A proline sits in a loop of the target, a PH domain-containing protein from Paenisporosarcina, with side chains from two helices of a 64-residue minibinder gathered around it. All structures here are modeled, so every effect on binding is a prediction rather than a measurement.

Target sequence: MDNNQIPSAVNKDFLTKELGLIQHLNTTIFKKRDFFVLSPSVQNKSNGFDLREVSLNKYNRVAHNGYLLIRYKERFLIAKLANFRKKMMREELKATSTSKTSHWKFIVKETPTLHVVCQTDSDETYPLQEPSSNQLIKFFQ

Starting binder: MLTRKQQLIRELAALYLRFMFDGPTDEEAREIFRIARRVGDDPRKIMQQAFDLLLEIEQRRRRR

Predicted structure:
């Protein structure tokens, strides 16, 4: 009896098996041709996630077609990585960090529509698009 | 003939389509939130239909 119906948004199988992306080492970076997909998973009750500076240092705007693809519970939220980085990942928005774990902290909010807010400046927001799984399959073909 | 709600949903979809390429300004983000509050319901289905247009545009851009 099959007891697992939870869609692949909860784990990375959808990204690798359906979208054909290849995970870079043990990171949240997934690649296919020139696609660079940064894909944090948000399954906790606080709806929080982090994006690390070292991950962004691997992104090359000239060579890559980059996306932020948030796996929010059973849903997918997407933005162009270059645009998200420009608005939401400025130096002054970094969380205070003591070591080489420099990062930005975000929270997913659902009202009035799906968006993220920066934890270090709640006035910084970014509305997100929510494609279906089938739309993502077509999008990354 | 579109109802007022349907007009708001189309306007919201157009904003989402536009900022996917250029990113939202602070004014556009506020406008998206204002429209979404007035719609009241989750416009998810309509927004996903607008994403189909984004797919076509993005796929064209990738070809050249």
């Amino acid at each position: 009896m099959d007891n697992n119906q939870i869609p692949s948004a909860v784990n990375k199988d959808f990204l690798t098996k359906e979208l054909g992306l290849i995970q870079h080492l043990n990171t949240t970076i997934f690649k296919k041709r020139d696609f660079f997909v940064l894909s944090p998973s948000v399954q906790n009750k606080s709806n929080g996630f982090d994006l690390r500076e070292v991950s962004l240092n691997k992104y090359n705007r000239v060579a890559h077609n980059g996306y932020l693809l948030i796996r929010y519970k059973e849903r997918f939220l997407i933005a162009k990585l270059a645009n998200f980085r420009k608005k939401m990942m400025r130096e002054e928005l970094k969380a205070t960090s003591t070591s080489k774990t420099s990062h930005w902290k975000f929270i997913v909010k659902e009202t009035p529509t799906l968006h993220v807010v920066c934890q270090t400046d709640s006035d910084e927001t970014y509305p997100l698009q929510e494609p279906s799984s089938n739309q993502l399959i077509k999008f990354f073909q | 003939m579109l109802t007022r709600k349907q007009q708001l949903i189309r306007e919201l979809a157009a904003l989402y389509l536009r900022f996917m390429f250029d990113g939202p300004t602070d004014e556009e983000a506020r406008e998206i939130f204002r429209i979404a509050r007035r719609v009241g319901d989750d416009p998810r289905k309509i927004m996903q239909q607008a994403f189909d247009l984004l797919l076509e545009i993005e796929q064209r851009r990738r070809r050249r």

That proline is the target's Pro127. Below, residues numbered above 64 are the target's and the rest are the binder's. Each mutant is compared with the parent, the best design so far.

Is a mutant with tryptophan in place of Phe33 and glutamate in place of Leu55 a tighter or a looser binder than the parent? Far looser, by prediction. Phe33 rests among the target's Pro112, Thr113, His115, Thr125 and Pro127, and Leu55 against Gln135, Lys138 and Phe139. The mutant has no reliable pose, so extra bulk at one site or charge at the other could be responsible.

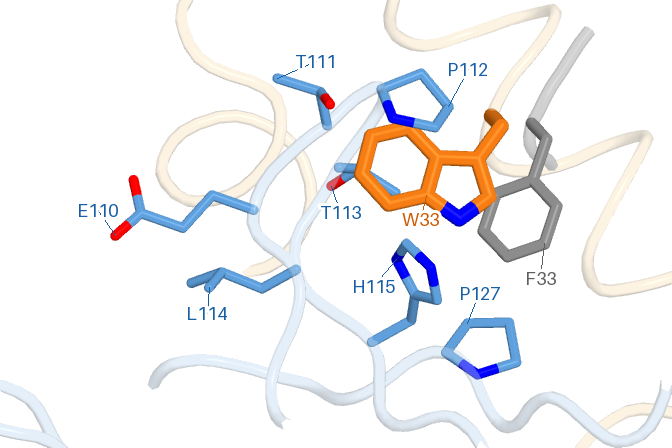
Tryptophan in place of Phe33 near the target's Pro112, His115 and Pro127, laid onto the parent's pose, with the old side chain gray, the new one orange and target residues blue. Only one of the repeated predictions is pictured each time, with dashes for its possible hydrogen bonds; the text goes by what most predictions agree on, which may be fewer bonds.

Does asparagine in place of Met47 help, hurt or do nothing? It helps predicted binding. The methionine, in the third helix, has no lasting contact with the target. Asparagine hydrogen-bonds to the backbone of Leu128 and Glu130 and lies against Gln129, so a short amide seems well suited to this exposed backbone. The mutant becomes the parent.

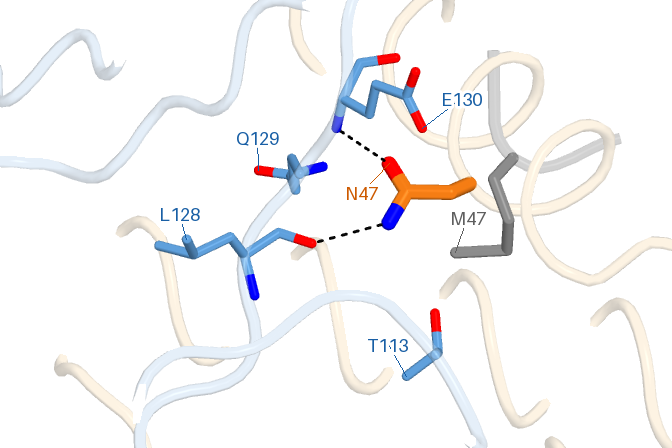
Asparagine in place of Met47, with the target's Leu128, Gln129 and Glu130.

True or false: with glutamine in place of Thr25 and tryptophan in place of Arg37, the binder no longer binds as well as the parent? True, it is predicted to bind less well. Position 25 loses a faint touch on the target's Lys87, while tryptophan keeps the arginine's contact with Pro112 and adds Thr111. These contacts do not explain the decline.

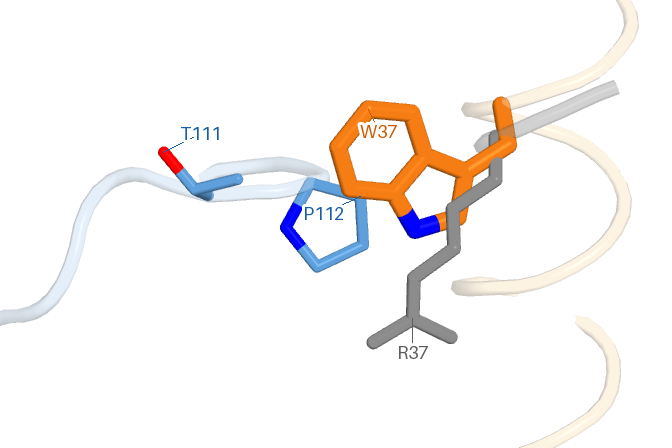
Tryptophan in place of Arg37, with the target's Thr111 and Pro112.

Is binding tighter or looser with asparagine in place of Phe19 and isoleucine in place of Leu55? Tighter, in the model. Position 19, in the first helix, trades packing on the target's Pro127 for a hydrogen bond to its backbone. Isoleucine keeps the leucine's three partners, and the binder's Met20 gains Ile78 and Gln129. Either mutation could be responsible, and both are carried forward.

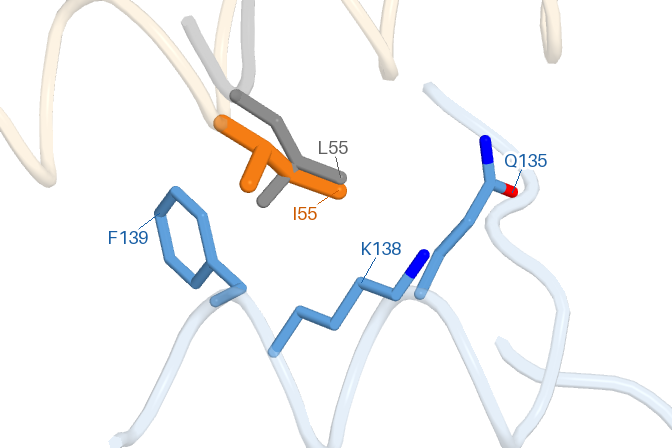
Isoleucine in place of Leu55, with the target's Gln135, Lys138 and Phe139.

How does alanine in place of Ile55 rate: helpful, harmful or neutral? Harmful to predicted binding. Alanine still touches the target's Phe139 but no longer reaches Gln135 or Lys138, and neighboring Leu54 loses Phe139. A methyl group is probably too small to cover this patch, and isoleucine stays.

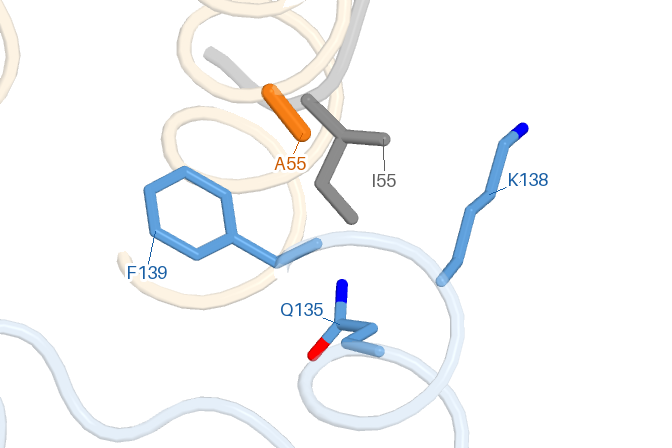
Alanine in place of Ile55, with the target's Gln135, Lys138 and Phe139.

True or false: tyrosine in place of Phe33 weakens binding? False; the mutant is expected to bind about as well. The ring keeps all five partners and adds a hydrogen bond to the target's Thr125, while Met20 loses its backbone bond to Asn83. Gains and losses may cancel, and the parent is unchanged.

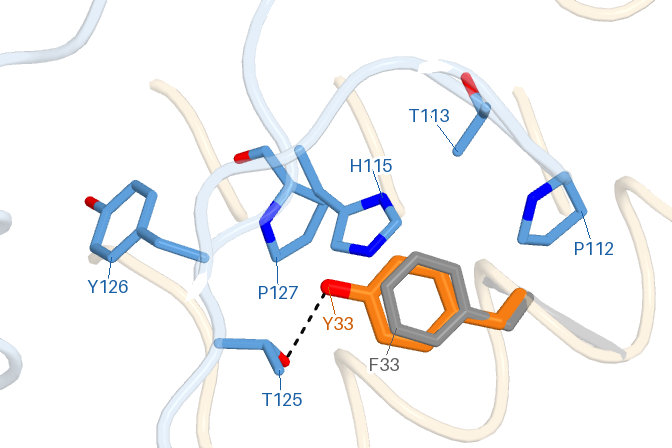
Tyrosine in place of Phe33, with the target's Pro112, His115, Thr125 and Pro127.

Do aspartate in place of Phe21 and valine in place of Phe51 make a tighter or a looser binder? A much looser one, as computed. Position 21 loses its backbone hydrogen bond to the target's Asn83. Valine keeps Gln129, Pro131 and Gln135 but falls short of Ile78 and Phe139. Uncovering those hydrophobic residues is a plausible cost, though the aspartate may share the blame.

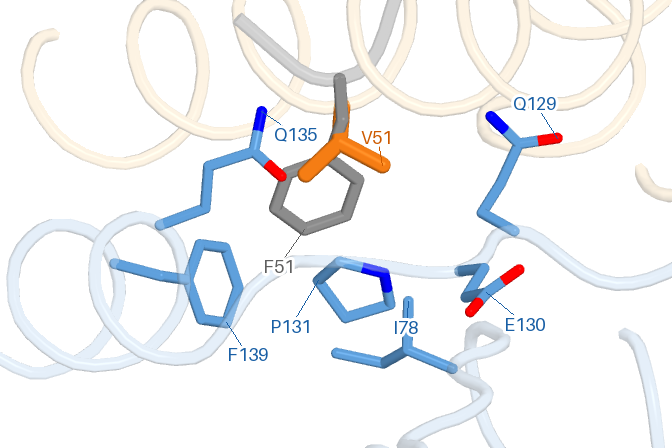
Valine in place of Phe51, with the target's Ile78, Gln129, Pro131, Gln135 and Phe139.

Do methionine in place of Pro24 and glycine in place of Ala36 help, hurt or do nothing? They hurt predicted binding badly. Methionine keeps the proline's contacts with the target's Lys87, Tyr126 and Pro127, but glycine gives up packing on Pro112 and only grazes Thr113. Both mutations could also make the backbone floppier, one in the loop and one in the second helix.

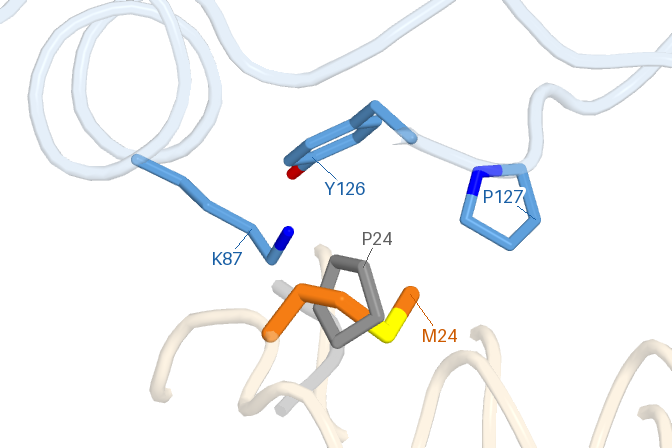
Methionine in place of Pro24, with the target's Lys87, Tyr126 and Pro127.

True or false: with glutamate in place of Leu17 and lysine in place of Asp22, the binder falls behind the parent? True, predicted binding is far weaker. The old residues only brush the target's Gln129 and Asn83. In a shifted pose, glutamate finds no steady partner, and lysine lies on Tyr126 close to the positive Lys87. Repulsion may contribute, along with the lost hydrogen bonds from Tyr16 to Thr113 and Asn19 to Pro127.

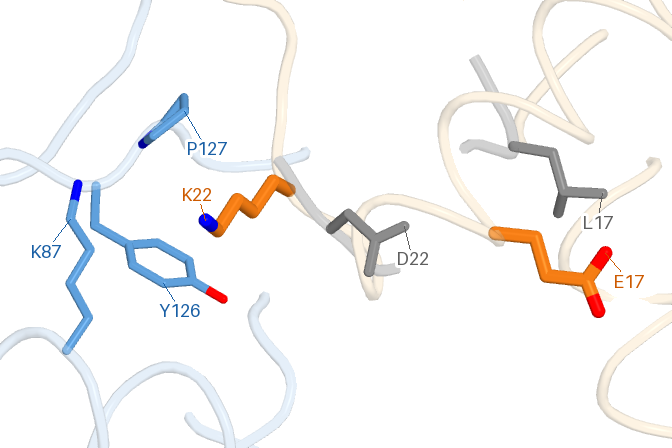
Lysine in place of Asp22 and glutamate in place of Leu17, with the target's Lys87, Tyr126 and Pro127 and the parent laid onto the new pose.

Is the binder tighter or looser with tyrosine in place of Phe33 and valine in place of Pro43? Tighter, by prediction. Tyrosine again bonds to the target's Thr125, while valine skims Thr113 much as proline does. Tyrosine alone is neutral in this same parent, which points to the valine or the pairing, although the contacts do not show why. Both mutations are kept.

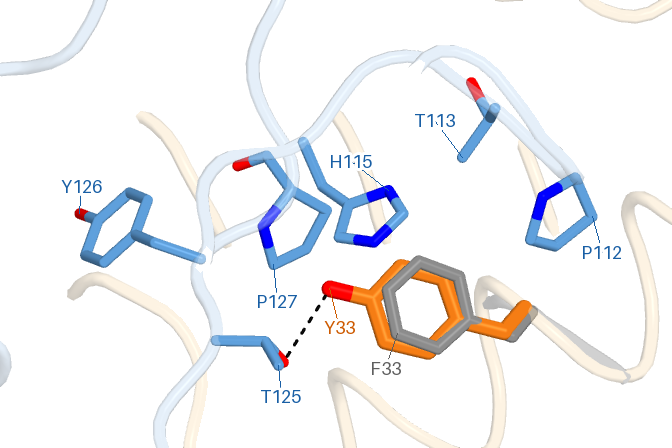
Tyrosine in place of Phe33, with the target's Pro112, Thr113, Thr125 and Pro127.

How do aspartate in place of Pro24 and valine in place of Ala36 rate: helpful, harmful or neutral? Very harmful, in the model. Aspartate loses the proline's packing and makes only glancing contact with the target's Lys86, Lys87 and Tyr126, forming no salt bridge. Valine keeps Pro112 and Thr113, but Tyr33 stops packing on Thr125. Lost loop packing or crowding at position 36 could each matter.

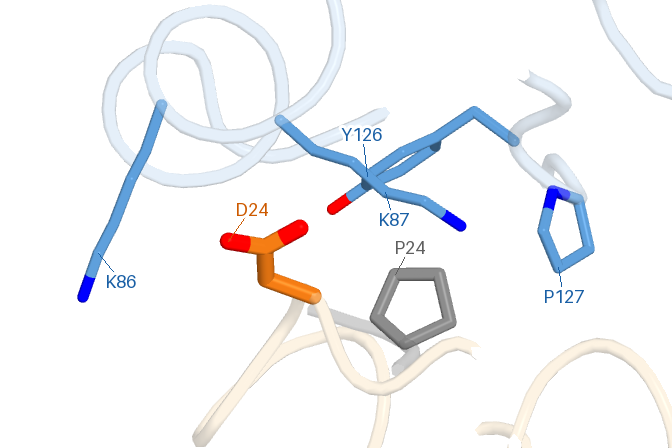
Aspartate in place of Pro24, with the target's Lys86, Lys87, Tyr126 and Pro127.

True or false: arginines in place of Gln48 and Phe51 leave the binder weaker than the parent? True, and the predicted loss is large. Position 48 gives up hydrogen bonds to the target's Glu130 and Gln135. Arg51 bonds to the Glu130 backbone but abandons all five of the ring's partners, probably because a charged group suits the Ile78 and Phe139 surface poorly.

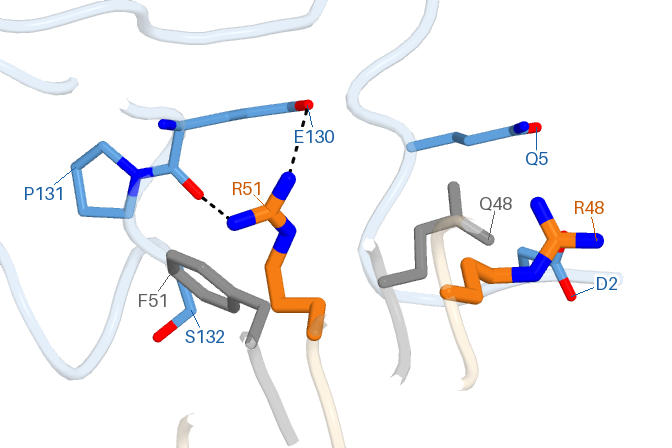
Arginines in place of Gln48 and Phe51, with the target's Glu130, Pro131 and Ser132 and the parent laid onto the new pose.

Do leucines in place of Pro24 and Ala36 give a tighter or a looser binder? A far looser one, as modeled. Leu24 makes only slight contact with the target's Lys87 and Pro127, and Leu36 keeps Thr113 but loses Pro112. All three mutants at this pair of positions fare badly, but none separates the two.

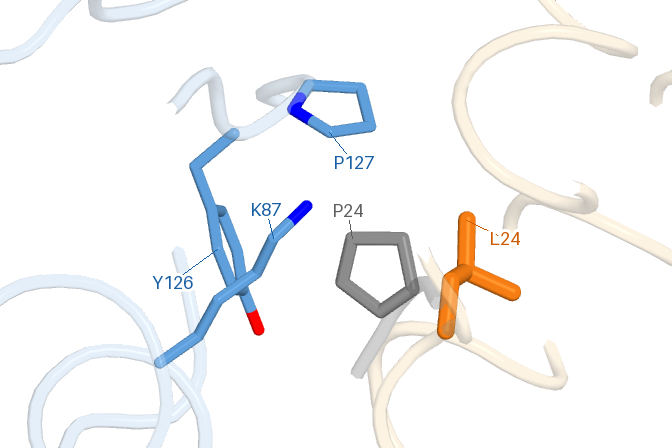
Leucine in place of Pro24, with the target's Lys87, Tyr126 and Pro127.

Do methionine in place of Phe51 and isoleucine in place of Leu54 help, hurt or do nothing? They help predicted binding. Unlike valine or arginine, methionine keeps all five partners, including the target's Ile78 and Phe139, so length and hydrophobicity may matter more than a ring. Position 54 moves from Phe139 to Gln129, and Met20 regains Tyr67, Ala79 and Asn83. The credit cannot be divided, and both mutations enter the parent.

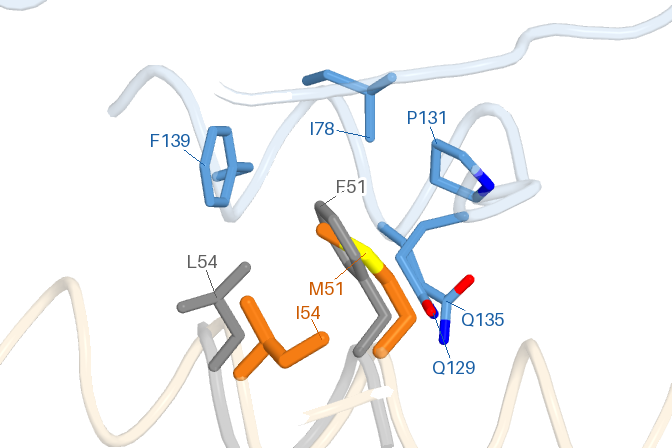
Methionine in place of Phe51 and isoleucine in place of Leu54, with the target's Ile78, Gln129 and Phe139.

True or false: methionine in place of Ile9 and valine in place of Ile46 weaken binding? False; computed binding is about the same. Neither position has a stable contact with the target before or after, which probably explains why these mild swaps pass unnoticed. The parent stays.

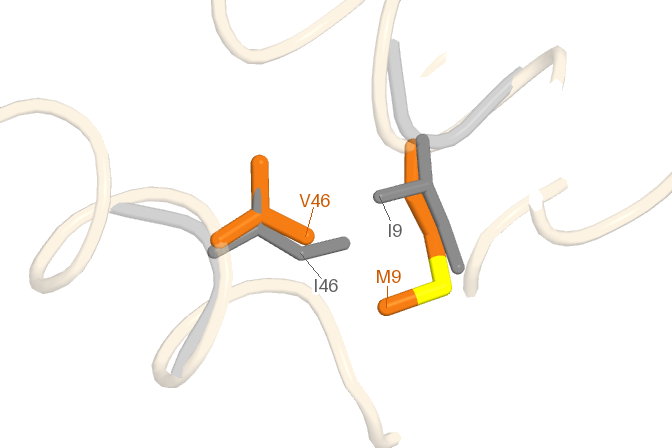
Methionine in place of Ile9 and valine in place of Ile46, with no target residue close enough to draw.

Is binding tighter or looser with glutamate in place of Gln6 and histidine in place of Ala29? Neither; predicted affinity roughly matches the parent's. Position 6 stays off the interface. Histidine keeps the alanine's contact with the target's Pro127, adds Tyr126 and hydrogen-bonds to Lys87. Met20 and Phe21 lose their backbone bonds to Asn83, perhaps offsetting this, and neither mutation is kept.

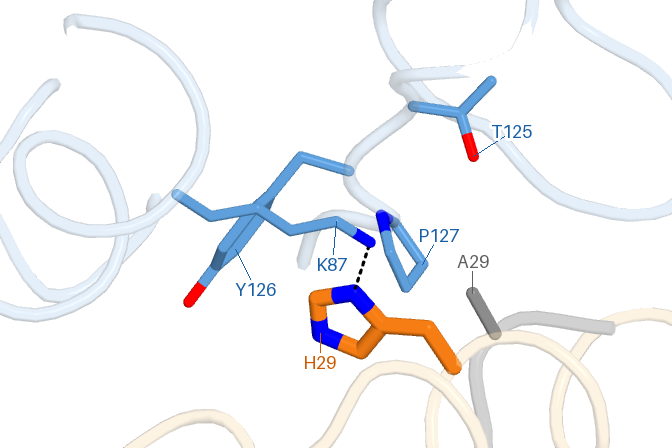
Histidine in place of Ala29, with the target's Lys87, Tyr126 and Pro127.

How do glutamate in place of Asp22 and histidine in place of Ala29 rate: helpful, harmful or neutral? Neutral, by prediction. Histidine makes the same new contacts, and position 22 goes from brushing the target's Asn83 to a backbone bond with it. However, Phe21 loses Lys80 and Asn83, and Pro24 loses Lys87. Contacts seem merely to be traded, and the parent stands.

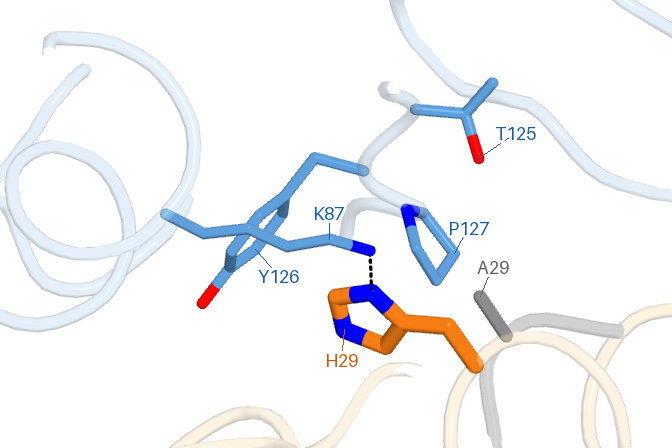
Histidine in place of Ala29, with the target's Lys87, Thr125, Tyr126 and Pro127.

The best design carries Asn19, Tyr33, Val43, Asn47, Met51, Ile54 and Ile55, and is predicted to bind far better than the starting binder, with a confidently modeled interface.

Final binder: MLTRKQQLIRELAALYLRNMFDGPTDEEAREIYRIARRVGDDVRKINQQAMDLIIEIEQRRRRR

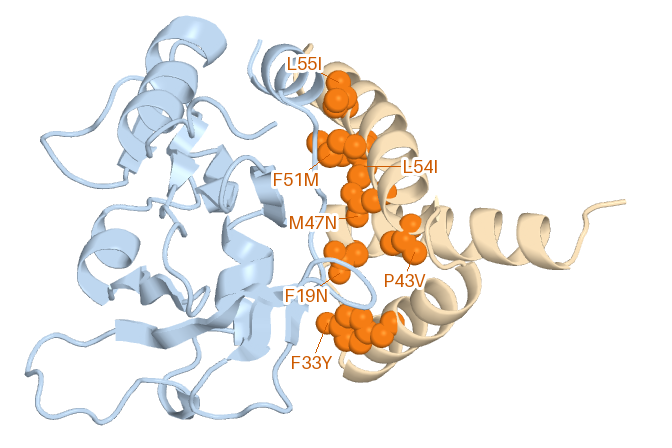
The final complex, with the target pale blue, the binder pale orange and side chains that differ from the start as orange spheres.

For this target, the predictions favor polar side chains along the backbone from Pro127 to Glu130. Asn47 is the clearest case, with Asn19 and Gln48 also bonding there. They favor hydrophobic cover around the target's Phe139, from methionine or phenylalanine at binder position 51 and isoleucine or leucine at 55. Phenylalanine or tyrosine suits position 33, between the target's Pro112 and Pro127, with valine at 43 alongside the tyrosine.

The predictions also favor keeping Pro24 and Ala36, and avoiding short or charged side chains at 51 and 55, tryptophan at 33 or 37, and lysine at 22 near the target's Lys87. Of these warnings, only alanine at 55 is tested alone; the rest come from paired mutations.